# Editing a nanobody against a Rap1a domain protein

The target was a Rap1a immunity protein domain-containing protein from Acetobacteraceae. The site was a mostly helical surface bordered by loops, with nonpolar side chains set among polar and charged ones.

Target sequence: MRPRTWGAIVAGLWGASTGAGWTAVTEDQFHLRNLGDLVALCSATQSDPLYTAASNFCHGFAVGVVQTMQQEEAARKSRPLFCLPTPMPSRNEAVASFVSWAQANPGQMSQPAPDGLAAYLSQQYPCAGKR

Starting nanobody sequence: QVQLQESGGGLVQAGGSLRLSCAASGSIANALFMGWYRQAPGKEREFVAAIFYGGGTNYADSVKGRFTISRDNAKNTVYLQMNSLKPEDTAVYYCAVLRRSGGLSLYWGQGTQVTVSS

A model of the two together, with the target as the first chain:
């Protein structure tokens, strides 16, 4: 015979839901399906549990795109699409500038992330001198 | 290759207005951005205004509130409405278009002169 259990059933306590009204970084955004995912990673706040991963991924991806495009331009002997300044803006300044641009251009969010970043770089960092 | 032709430049007195046009020989509907740049004698070329895929815009601080960029995809044309012109706006104005054609390519027009007299 099964013994009867006298469990005090604590009636379901309402767990206070927290975090309502703010956007957290998600793991799916690291797949970079579009520019919108990159912007979300670059916009992560320090309170986000994924902040360190998102911030470093944002910067590393941007560096990778710049270097790959510069390598392809050198190999093809083609004119550069953008000219980075010397000295470079700080990491934080560059990221903030990109995020502000992207938020002002929501129609770009569906573009491939490398294409959207290239459009920003080409507009923001025009090459000096005559055409 | 896409060819760009600017028009609408000229001589105007300070406080006046001009409208620049940039006609493209091919479709601009899928351009990543279209923009205007300018170069004054003895100076570096500088950004003026851009319109991006999906309609977002960006302006240099020196022209905000005075200049308006727009485009007409059906006419393959981008426009720069320039109001409240100043002598400091005197430059050759160049149209630029970034678009994918195999790889990404940035195309430039030949330029149009804008001269603003005091």
């Amino acid at each position: 015979m099964r013994p009867r259990t006298w469990g005090a059933i604590v009636a379901g306590l309402w767990g206070a839901s927290t975090g309502a009204g703010w956007t957290a970084v998600t793991e799916d955004q690291f797949h970079l399906r579009n520019l919108g995912d990159l912007v979300a990673l670059c916009s992560a706040t320090q309170s986000d549990p994924l902040y360190t991963a998102a911030s470093n991924f944002c910067h590393g991806f941007a560096v990778g795109v710049v270097q790959t495009m510069q390598q392809e331009e050198a190999a093809r002997k083609s004119r550069p699409l953008f000219c980075l300044p010397t000295p470079m803006p700080s990491r934080n300044e560059a990221v903030a500038s990109f995020v502000s641009w992207a938020q002002a251009n929501p129609g770009q969010m569906s573009q491939p992330a490398p294409d959207g970043l290239a459009a920003y770089l080409s507009q923001q960092y025009p090459c000096a001198g005559k055409r | 290759q896409v060819q760009l032709q600017e028009s609408g430049g000229g001589l105007v007195q300070a406080g006046g207005s001009l409208r620049l046009s940039c006609a493209a020989s091919g479709s601009i509907a899928n351009a990543l951005f279209m923009g205007w740049y300018r170069q004054a004698p003895g100076k570096e070329r500088e950004f003026v205004a851009a319109i991006f895929y999906g309609g977002g815009t960006n302006y240099a601080d020196s022209v905000k509130g005075r200049f308006t960029i727009s485009r007409d995809n059906a006419k393959n044309t981008v426009y720069l409405q320039m109001n409240s012109l100043k002598p400091e706006d005197t430059a050759v104005y160049y149209c630029a278009v970034l678009r994918r054609s195999g790889g990404l390519s940035l195309y430039w027009g030949q330029g149009t002169q804008v001269t603003v007299s005091s």

Nothing was measured at the bench; all structures and outcomes here were computed predictions. Residues are numbered sequentially along each chain, without an antibody numbering scheme.

In the starting model, the binder's CDR1 and CDR2 met the target around Trp101, Gln108, Ala119 and Gln123, while CDR3 reached target Leu81, Asp115 and Ala119. The framework added contacts with target Gln123, Pro126 and Arg131. Each trial was compared with the parent sequence, meaning the best design up to that point.

## Trial 1: Gly56Ser

Gly56Ser, in CDR2, was predicted to be strongly deleterious and was dropped. The glycine had only grazed target Ala104 and Asn105, yet the serine variant could not be placed reliably. This turn may need a backbone shape or a close approach that glycine allows more readily than serine.

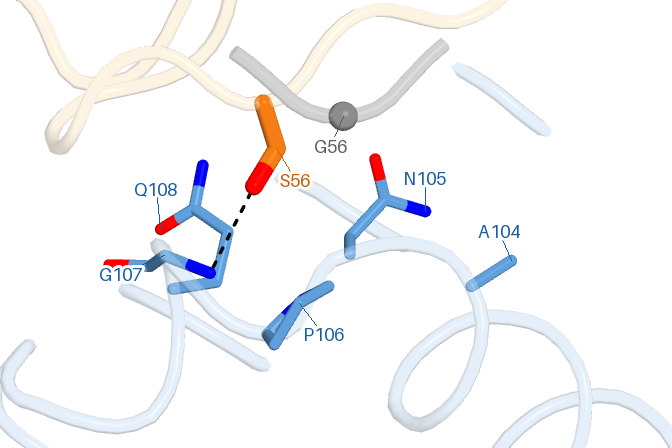
Gly56Ser near target Ala104 and Asn105, with the old residue in gray, the new side chain in orange and target residues in blue. Throughout, dashed lines are the polar contacts of just the one model drawn; the text goes by what most predictions agree on, which may be fewer bonds.

## Trial 2: Phe52Trp

With Phe52Trp in CDR2, the nanobody was predicted to bind more weakly, so phenylalanine stayed. Its ring had rested among target Trp101, Asn105, Gln108 and Gln123. The variant's pose was uncertain, but the larger indole may have fitted that space poorly despite being aromatic.

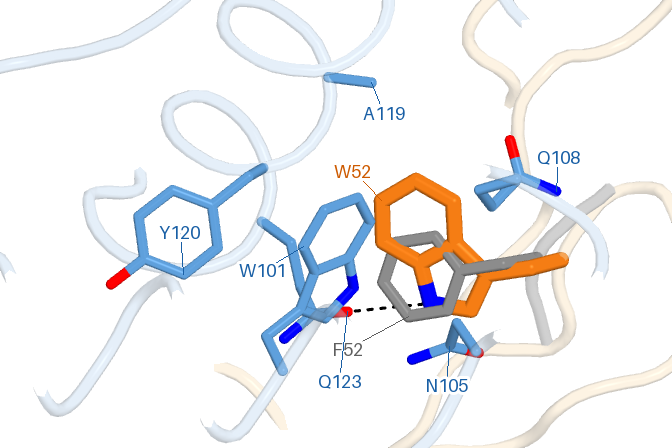
Phe52Trp among target Trp101, Asn105, Gln108 and Gln123.

## Trial 3: Phe33Arg

The CDR1 edit Phe33Arg was predicted to be highly damaging and was discarded. Phenylalanine had covered target Ala119, Ser122 and Gln123, and no dependable complex emerged with arginine. Burying a charge against this uncharged stretch of helix was a likely cost.

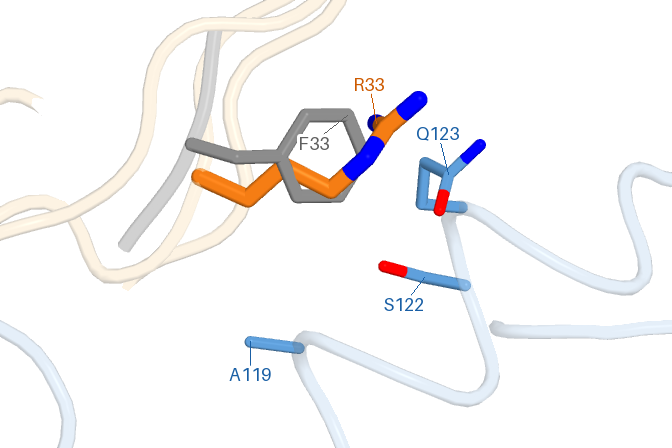
Phe33Arg beside target Ala119, Ser122 and Gln123.

## Trial 4: Tyr53Gly

Tyr53Gly, in CDR2, gave a design predicted to bind much more weakly, and the parent sequence stood. Tyrosine had only brushed target Gly107, Gln108 and Gln111, and the variant had no settled pose. Such light contacts did not explain the loss; glycine may have made the loop too flexible.

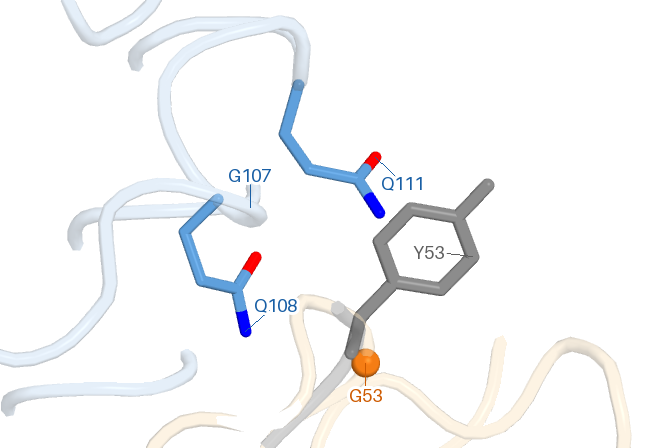
Tyr53Gly laid onto the parent's pose, near target Gly107, Gln108 and Gln111.

## Trial 5: Leu104Asn

In CDR3, Leu104Asn was predicted to be severely deleterious and was not kept. The leucine had leaned against target Leu81, whereas the asparagine variant could not be positioned with confidence. A short polar amide was probably a poor substitute beside that hydrophobic side chain.

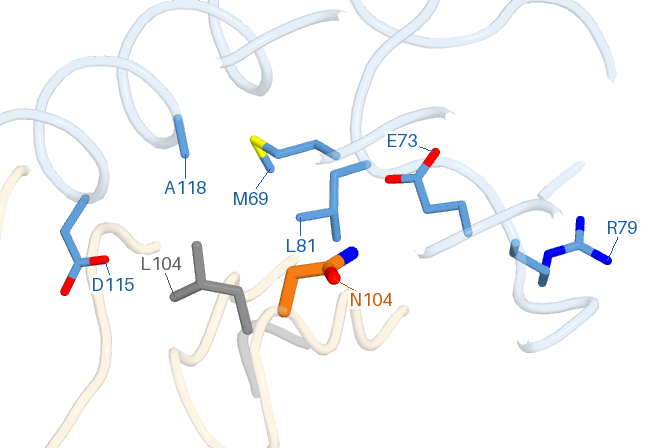
Leu104Asn overlaid on the parent's pose, with target Met69, Leu81, Asp115 and Ala118.

## Trial 6: Tyr53Ser/Gly56Ser

The CDR2 pair Tyr53Ser/Gly56Ser was predicted to be very damaging, and neither edit was retained. The tyrosine had skimmed target Gly107, Gln108 and Gln111, and the glycine target Ala104 and Asn105. No reliable pose remained. Since Gly56Ser had fared badly alone, the result said little about serine at position 53.

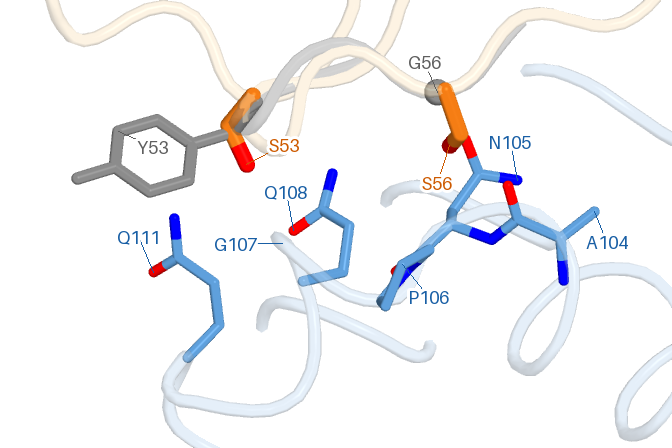
Tyr53Ser/Gly56Ser laid onto the parent's pose, near target Ala104, Asn105, Gln108 and Gln111.

## Trial 7: Phe33Leu

With Phe33Leu in CDR1, the nanobody was predicted to bind more tightly, and this became the parent sequence. Leucine kept the ring's contacts with target Ala119, Ser122 and Gln123. Elsewhere, binder Tyr37 gained a hydrogen bond to the backbone of target Ser122, binder Phe52 reached target Ala119, and binder Leu98 reached target Ala118. In this background, a smaller but still nonpolar side chain may have let its neighbors settle closer to the helix.

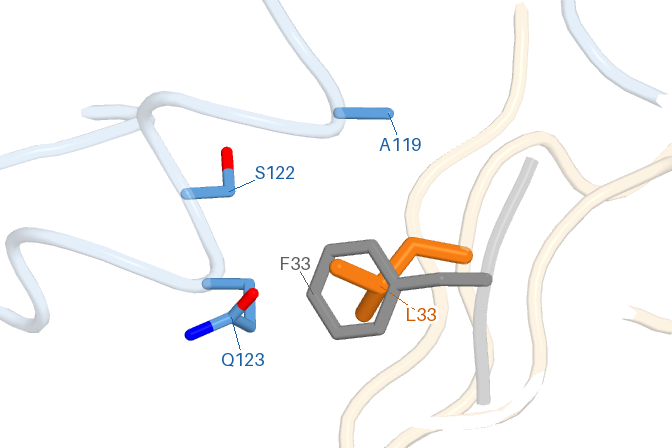
Phe33Leu beside target Ala119, Ser122 and Gln123.

## Trial 8: Leu33Met/Leu106Thr

Leu33Met/Leu106Thr, spanning CDR1 and CDR3, was predicted to be strongly deleterious and was set aside. Methionine still met target Ser122 and Gln123 but lost Ala119. Threonine scarcely reached target Leu81, against which binder Leu106 had rested. Both edits thinned nonpolar contact, so either could have been responsible.

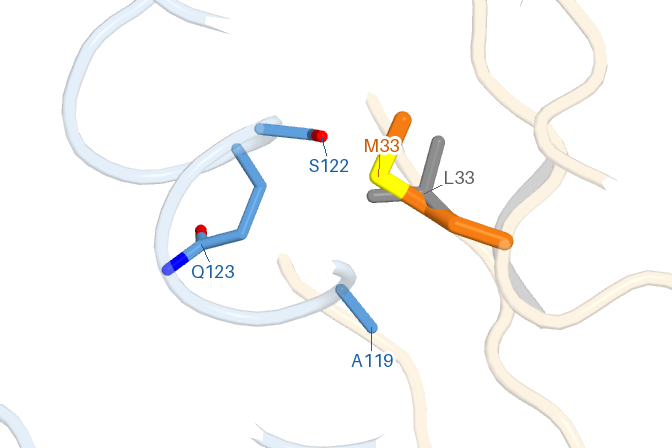
The Leu33Met edit with target Ala119, Ser122 and Gln123.

## Trial 9: Leu98Ala/Gly103Tyr

The CDR3 variant Leu98Ala/Gly103Tyr was predicted to bind far more weakly and was dropped. Binder Leu98 had bridged target Leu81, Ala118 and Ala119, while binder Gly103 lay at the fringe of target Arg76. The variant's placement was uncertain. Alanine may have left a hydrophobic gap, or tyrosine may have distorted the loop; the trial could not separate these effects.

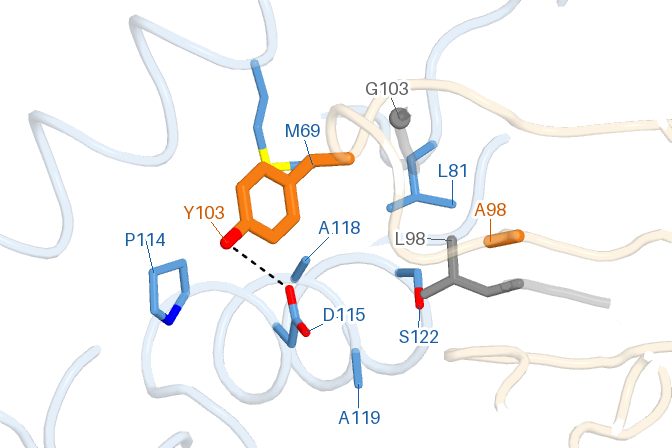
Leu98Ala/Gly103Tyr with target Met69, Leu81, Asp115, Ala118 and Ala119.

## Trial 10: Asn58Phe

Asn58Phe, in CDR2, was predicted to be highly damaging, leaving the parent sequence unchanged. Asparagine had formed a hydrogen bond with target Gln123, and the variant yielded no trustworthy complex. A phenyl ring cannot replace that bond, and its bulk may also have crowded this polar spot.

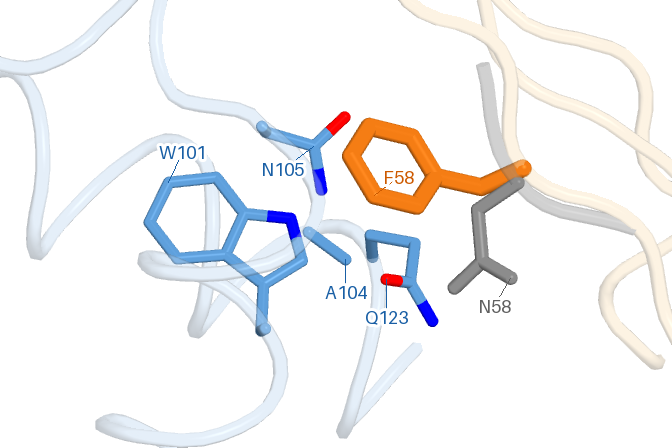
Asn58Phe overlaid on the parent's pose, near target Trp101, Asn105 and Gln123.

## Trial 11: Leu104Tyr

In CDR3, Leu104Tyr was predicted to be beneficial and was carried forward. Where leucine had contacted target Leu81, tyrosine lay against target Met69, Pro114, Asp115 and Ala118 and hydrogen-bonded to both the side chain and backbone of Asp115. A ring tipped with a hydroxyl appeared to suit this nonpolar patch with a polar edge.

Binder Asn58 also gained packing and a hydrogen bond with target Asn105. In exchange, binder Leu33, Glu44 and Phe52 lost contact with target Gln123, Ala128 and Asn105, respectively.

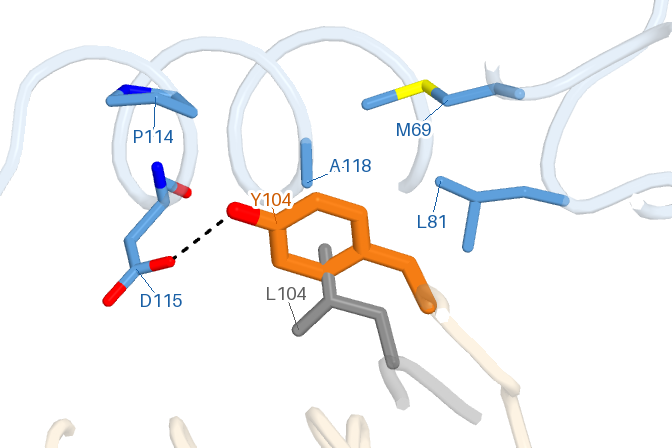
Leu104Tyr among target Met69, Leu81, Pro114, Asp115 and Ala118.

## Trial 12: Tyr104Arg

Tyr104Arg, at the same position, gave a design predicted to bind much more weakly, so tyrosine stayed. Its fit against target Met69, Pro114 and Ala118 and its hydrogen bonding to target Asp115 gave way to an unresolved pose. Although arginine can pair with aspartate, charge apparently could not stand in for the ring and hydroxyl.

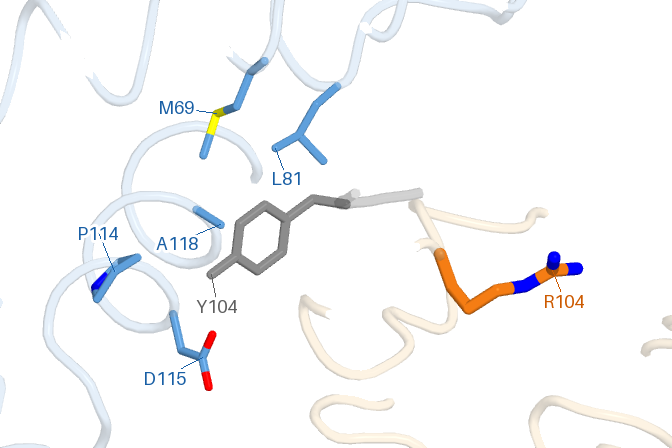
Tyr104Arg laid onto the parent's pose, with target Met69, Pro114, Asp115 and Ala118.

## Trial 13: Ser101Ala

The CDR3 edit Ser101Ala was predicted to be neutral and was not adopted. Serine and alanine alike made only glancing contact with target Arg76, suggesting that the hydroxyl contributed little. The hydrogen bond between binder Asn58 and target Asn105 disappeared without evident cost.

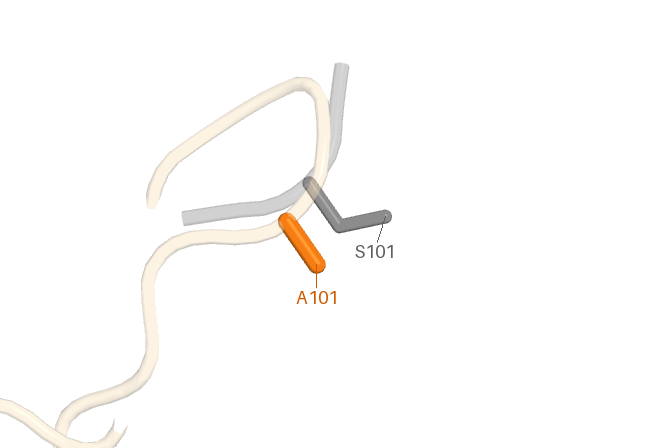
Ser101Ala, with no target residue near enough to be drawn.

## Trial 14: Tyr53Arg

Tyr53Arg, in CDR2, was predicted to be tolerated, with no clear gain, and the parent sequence stood. Tyrosine had no persistent target contact in this parent. Arginine formed a salt bridge with target Asp115, a hydrogen bond to Gln111 and a backbone hydrogen bond to Gln108. Binder Asn58 shifted its packing from target Asn105 to Gln123, binder Leu98 met target Leu81, and binder Tyr104 gained a backbone hydrogen bond to target Arg76.

The cost of ordering a flexible, charged side chain and stripping away its water may have offset the added contacts.

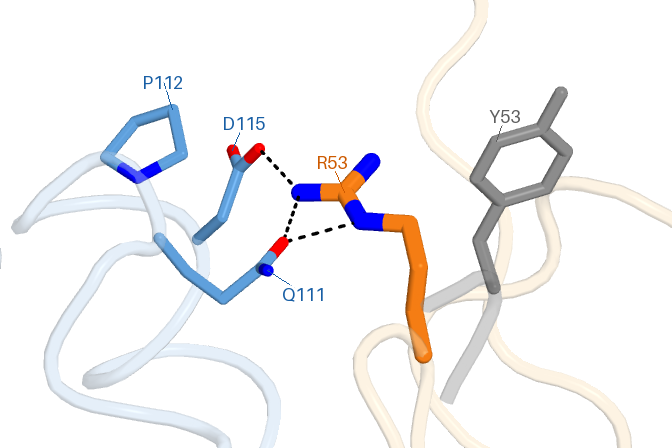
Tyr53Arg near target Gln111, Pro112 and Asp115.

## Trial 15: Phe52Lys

With Phe52Lys in CDR2, the nanobody was predicted to bind far more weakly, and the edit was discarded. The ring had nestled against target Trp101, Gln108 and Ala119; the lysine variant had no dependable placement. Together with the tryptophan result, this suggested a need for a nonpolar group of about phenylalanine's size.

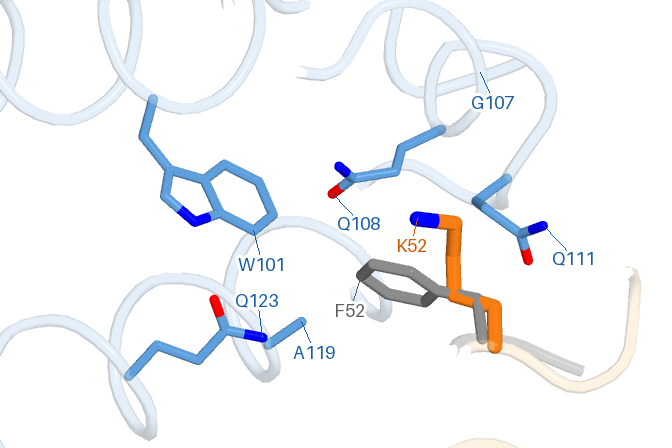
Phe52Lys overlaid on the parent's pose, among target Trp101, Gln108 and Ala119.

## Trial 16: Asn30Ser/Leu33Phe

The CDR1 pair Asn30Ser/Leu33Phe was predicted to be advantageous, and both edits entered the parent sequence. Binder position 30 made no lasting target contact before or after. The restored phenylalanine touched target Ala119 and Gln123, whereas leucine had by then kept only Ala119.

This reversed the edit from trial 7. The larger ring may have become useful again once Leu104Tyr had shifted the interface, but an indirect effect of serine on the loop was also possible. Neither edit was tested alone in this background.

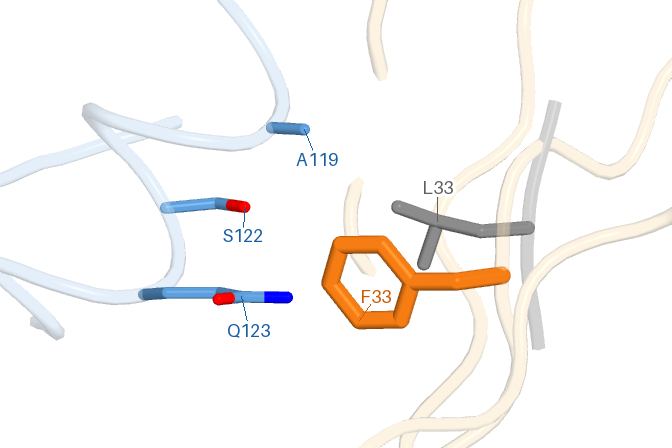
The Leu33Phe edit beside target Ala119, Ser122 and Gln123.

## Trial 17: Phe33Ser/Gly102Glu

Phe33Ser/Gly102Glu, in CDR1 and CDR3, was predicted to be deleterious and was not kept. Serine gave up the ring's contacts with target Ala119 and Gln123, while glutamate formed a salt bridge with target Arg76, which glycine had only grazed. Binder Phe52 also lost target Trp101, and binder Leu98 lost target Ala118. The lost packing plausibly outweighed the new charge pair, though the edits were not separated.

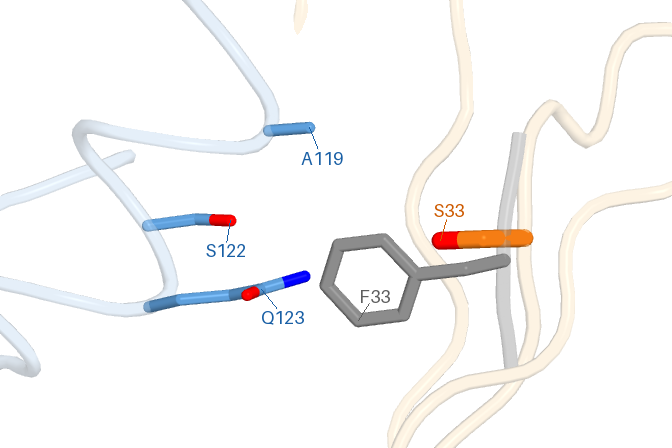
The Phe33Ser edit with target Ala119, Ser122 and Gln123.

## Trial 18: Phe52Tyr/Arg100Ala

Combining CDR2 and CDR3 edits, Phe52Tyr/Arg100Ala was predicted to be severely damaging and was dropped. Phenylalanine had contacted target Trp101, Gln108 and Ala119, and arginine had formed a salt bridge with target Asp115. The variant could not be placed reliably. Losing the salt bridge, forcing a hydroxyl into a snug site, or both could have accounted for this.

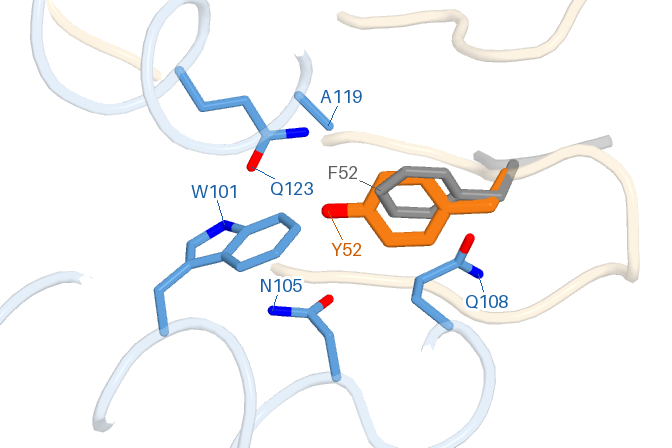
The Phe52Tyr edit laid onto the parent's pose, near target Trp101, Gln108 and Ala119.

## The final design: Asn30Ser/Leu104Tyr

The best design came from trial 16. It differed from the start only by Asn30Ser/Leu104Tyr, since position 33 had returned to phenylalanine. Its interface was modelled with confidence, and it was predicted to bind much more tightly than the starting nanobody.

Final sequence: QVQLQESGGGLVQAGGSLRLSCAASGSIASALFMGWYRQAPGKEREFVAAIFYGGGTNYADSVKGRFTISRDNAKNTVYLQMNSLKPEDTAVYYCAVLRRSGGYSLYWGQGTQVTVSS

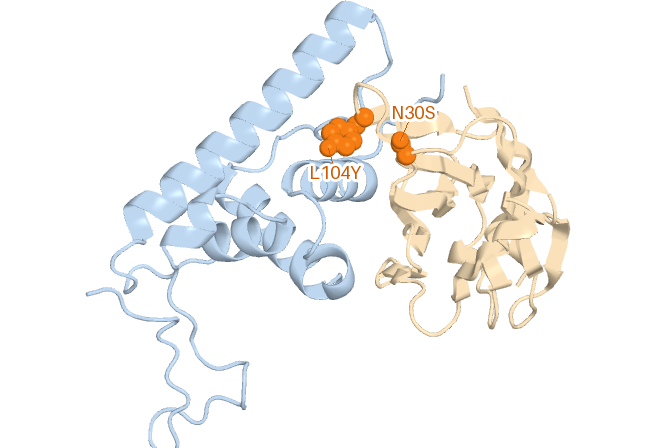
The whole final complex, with the target in pale blue, the binder in pale orange and the side chains changed by Asn30Ser/Leu104Tyr as orange spheres.

## What this target wants from a binder

The predictions favored nonpolar cover over the target helix carrying Ala118, Ala119 and Gln123. On the binder, that meant phenylalanine at 52, leucine at 98, and phenylalanine or leucine at 33, a choice that may depend on the rest of the interface. They also favored tyrosine at 104, with its ring against target Met69, Pro114 and Ala118 and hydrogen bonding to Asp115.

Polar contacts bordered this core. Binder Asn58 bonded to target Asn105 and Gln123, and binder Arg100 paired with target Asp115. In the framework, Tyr37 bonded to the backbone of target Ser122, and Phe47 lay against target Gln123. These framework residues were never edited, and binder Leu98 and Arg100 were changed only in pairs, so their individual importance remained inferred.

The predictions disfavored positive charge at binder positions 33, 52 and 104, a larger ring at 52, a short amide at 104 and a phenyl ring at 58. Light contact did not make a position safe to edit: glycine was preferred to serine at 56, and position 53 accepted arginine but not glycine. New salt bridges at the rim came with no net gain, so the models favored preserving the packed core and the shape of CDR2 over adding charge around them.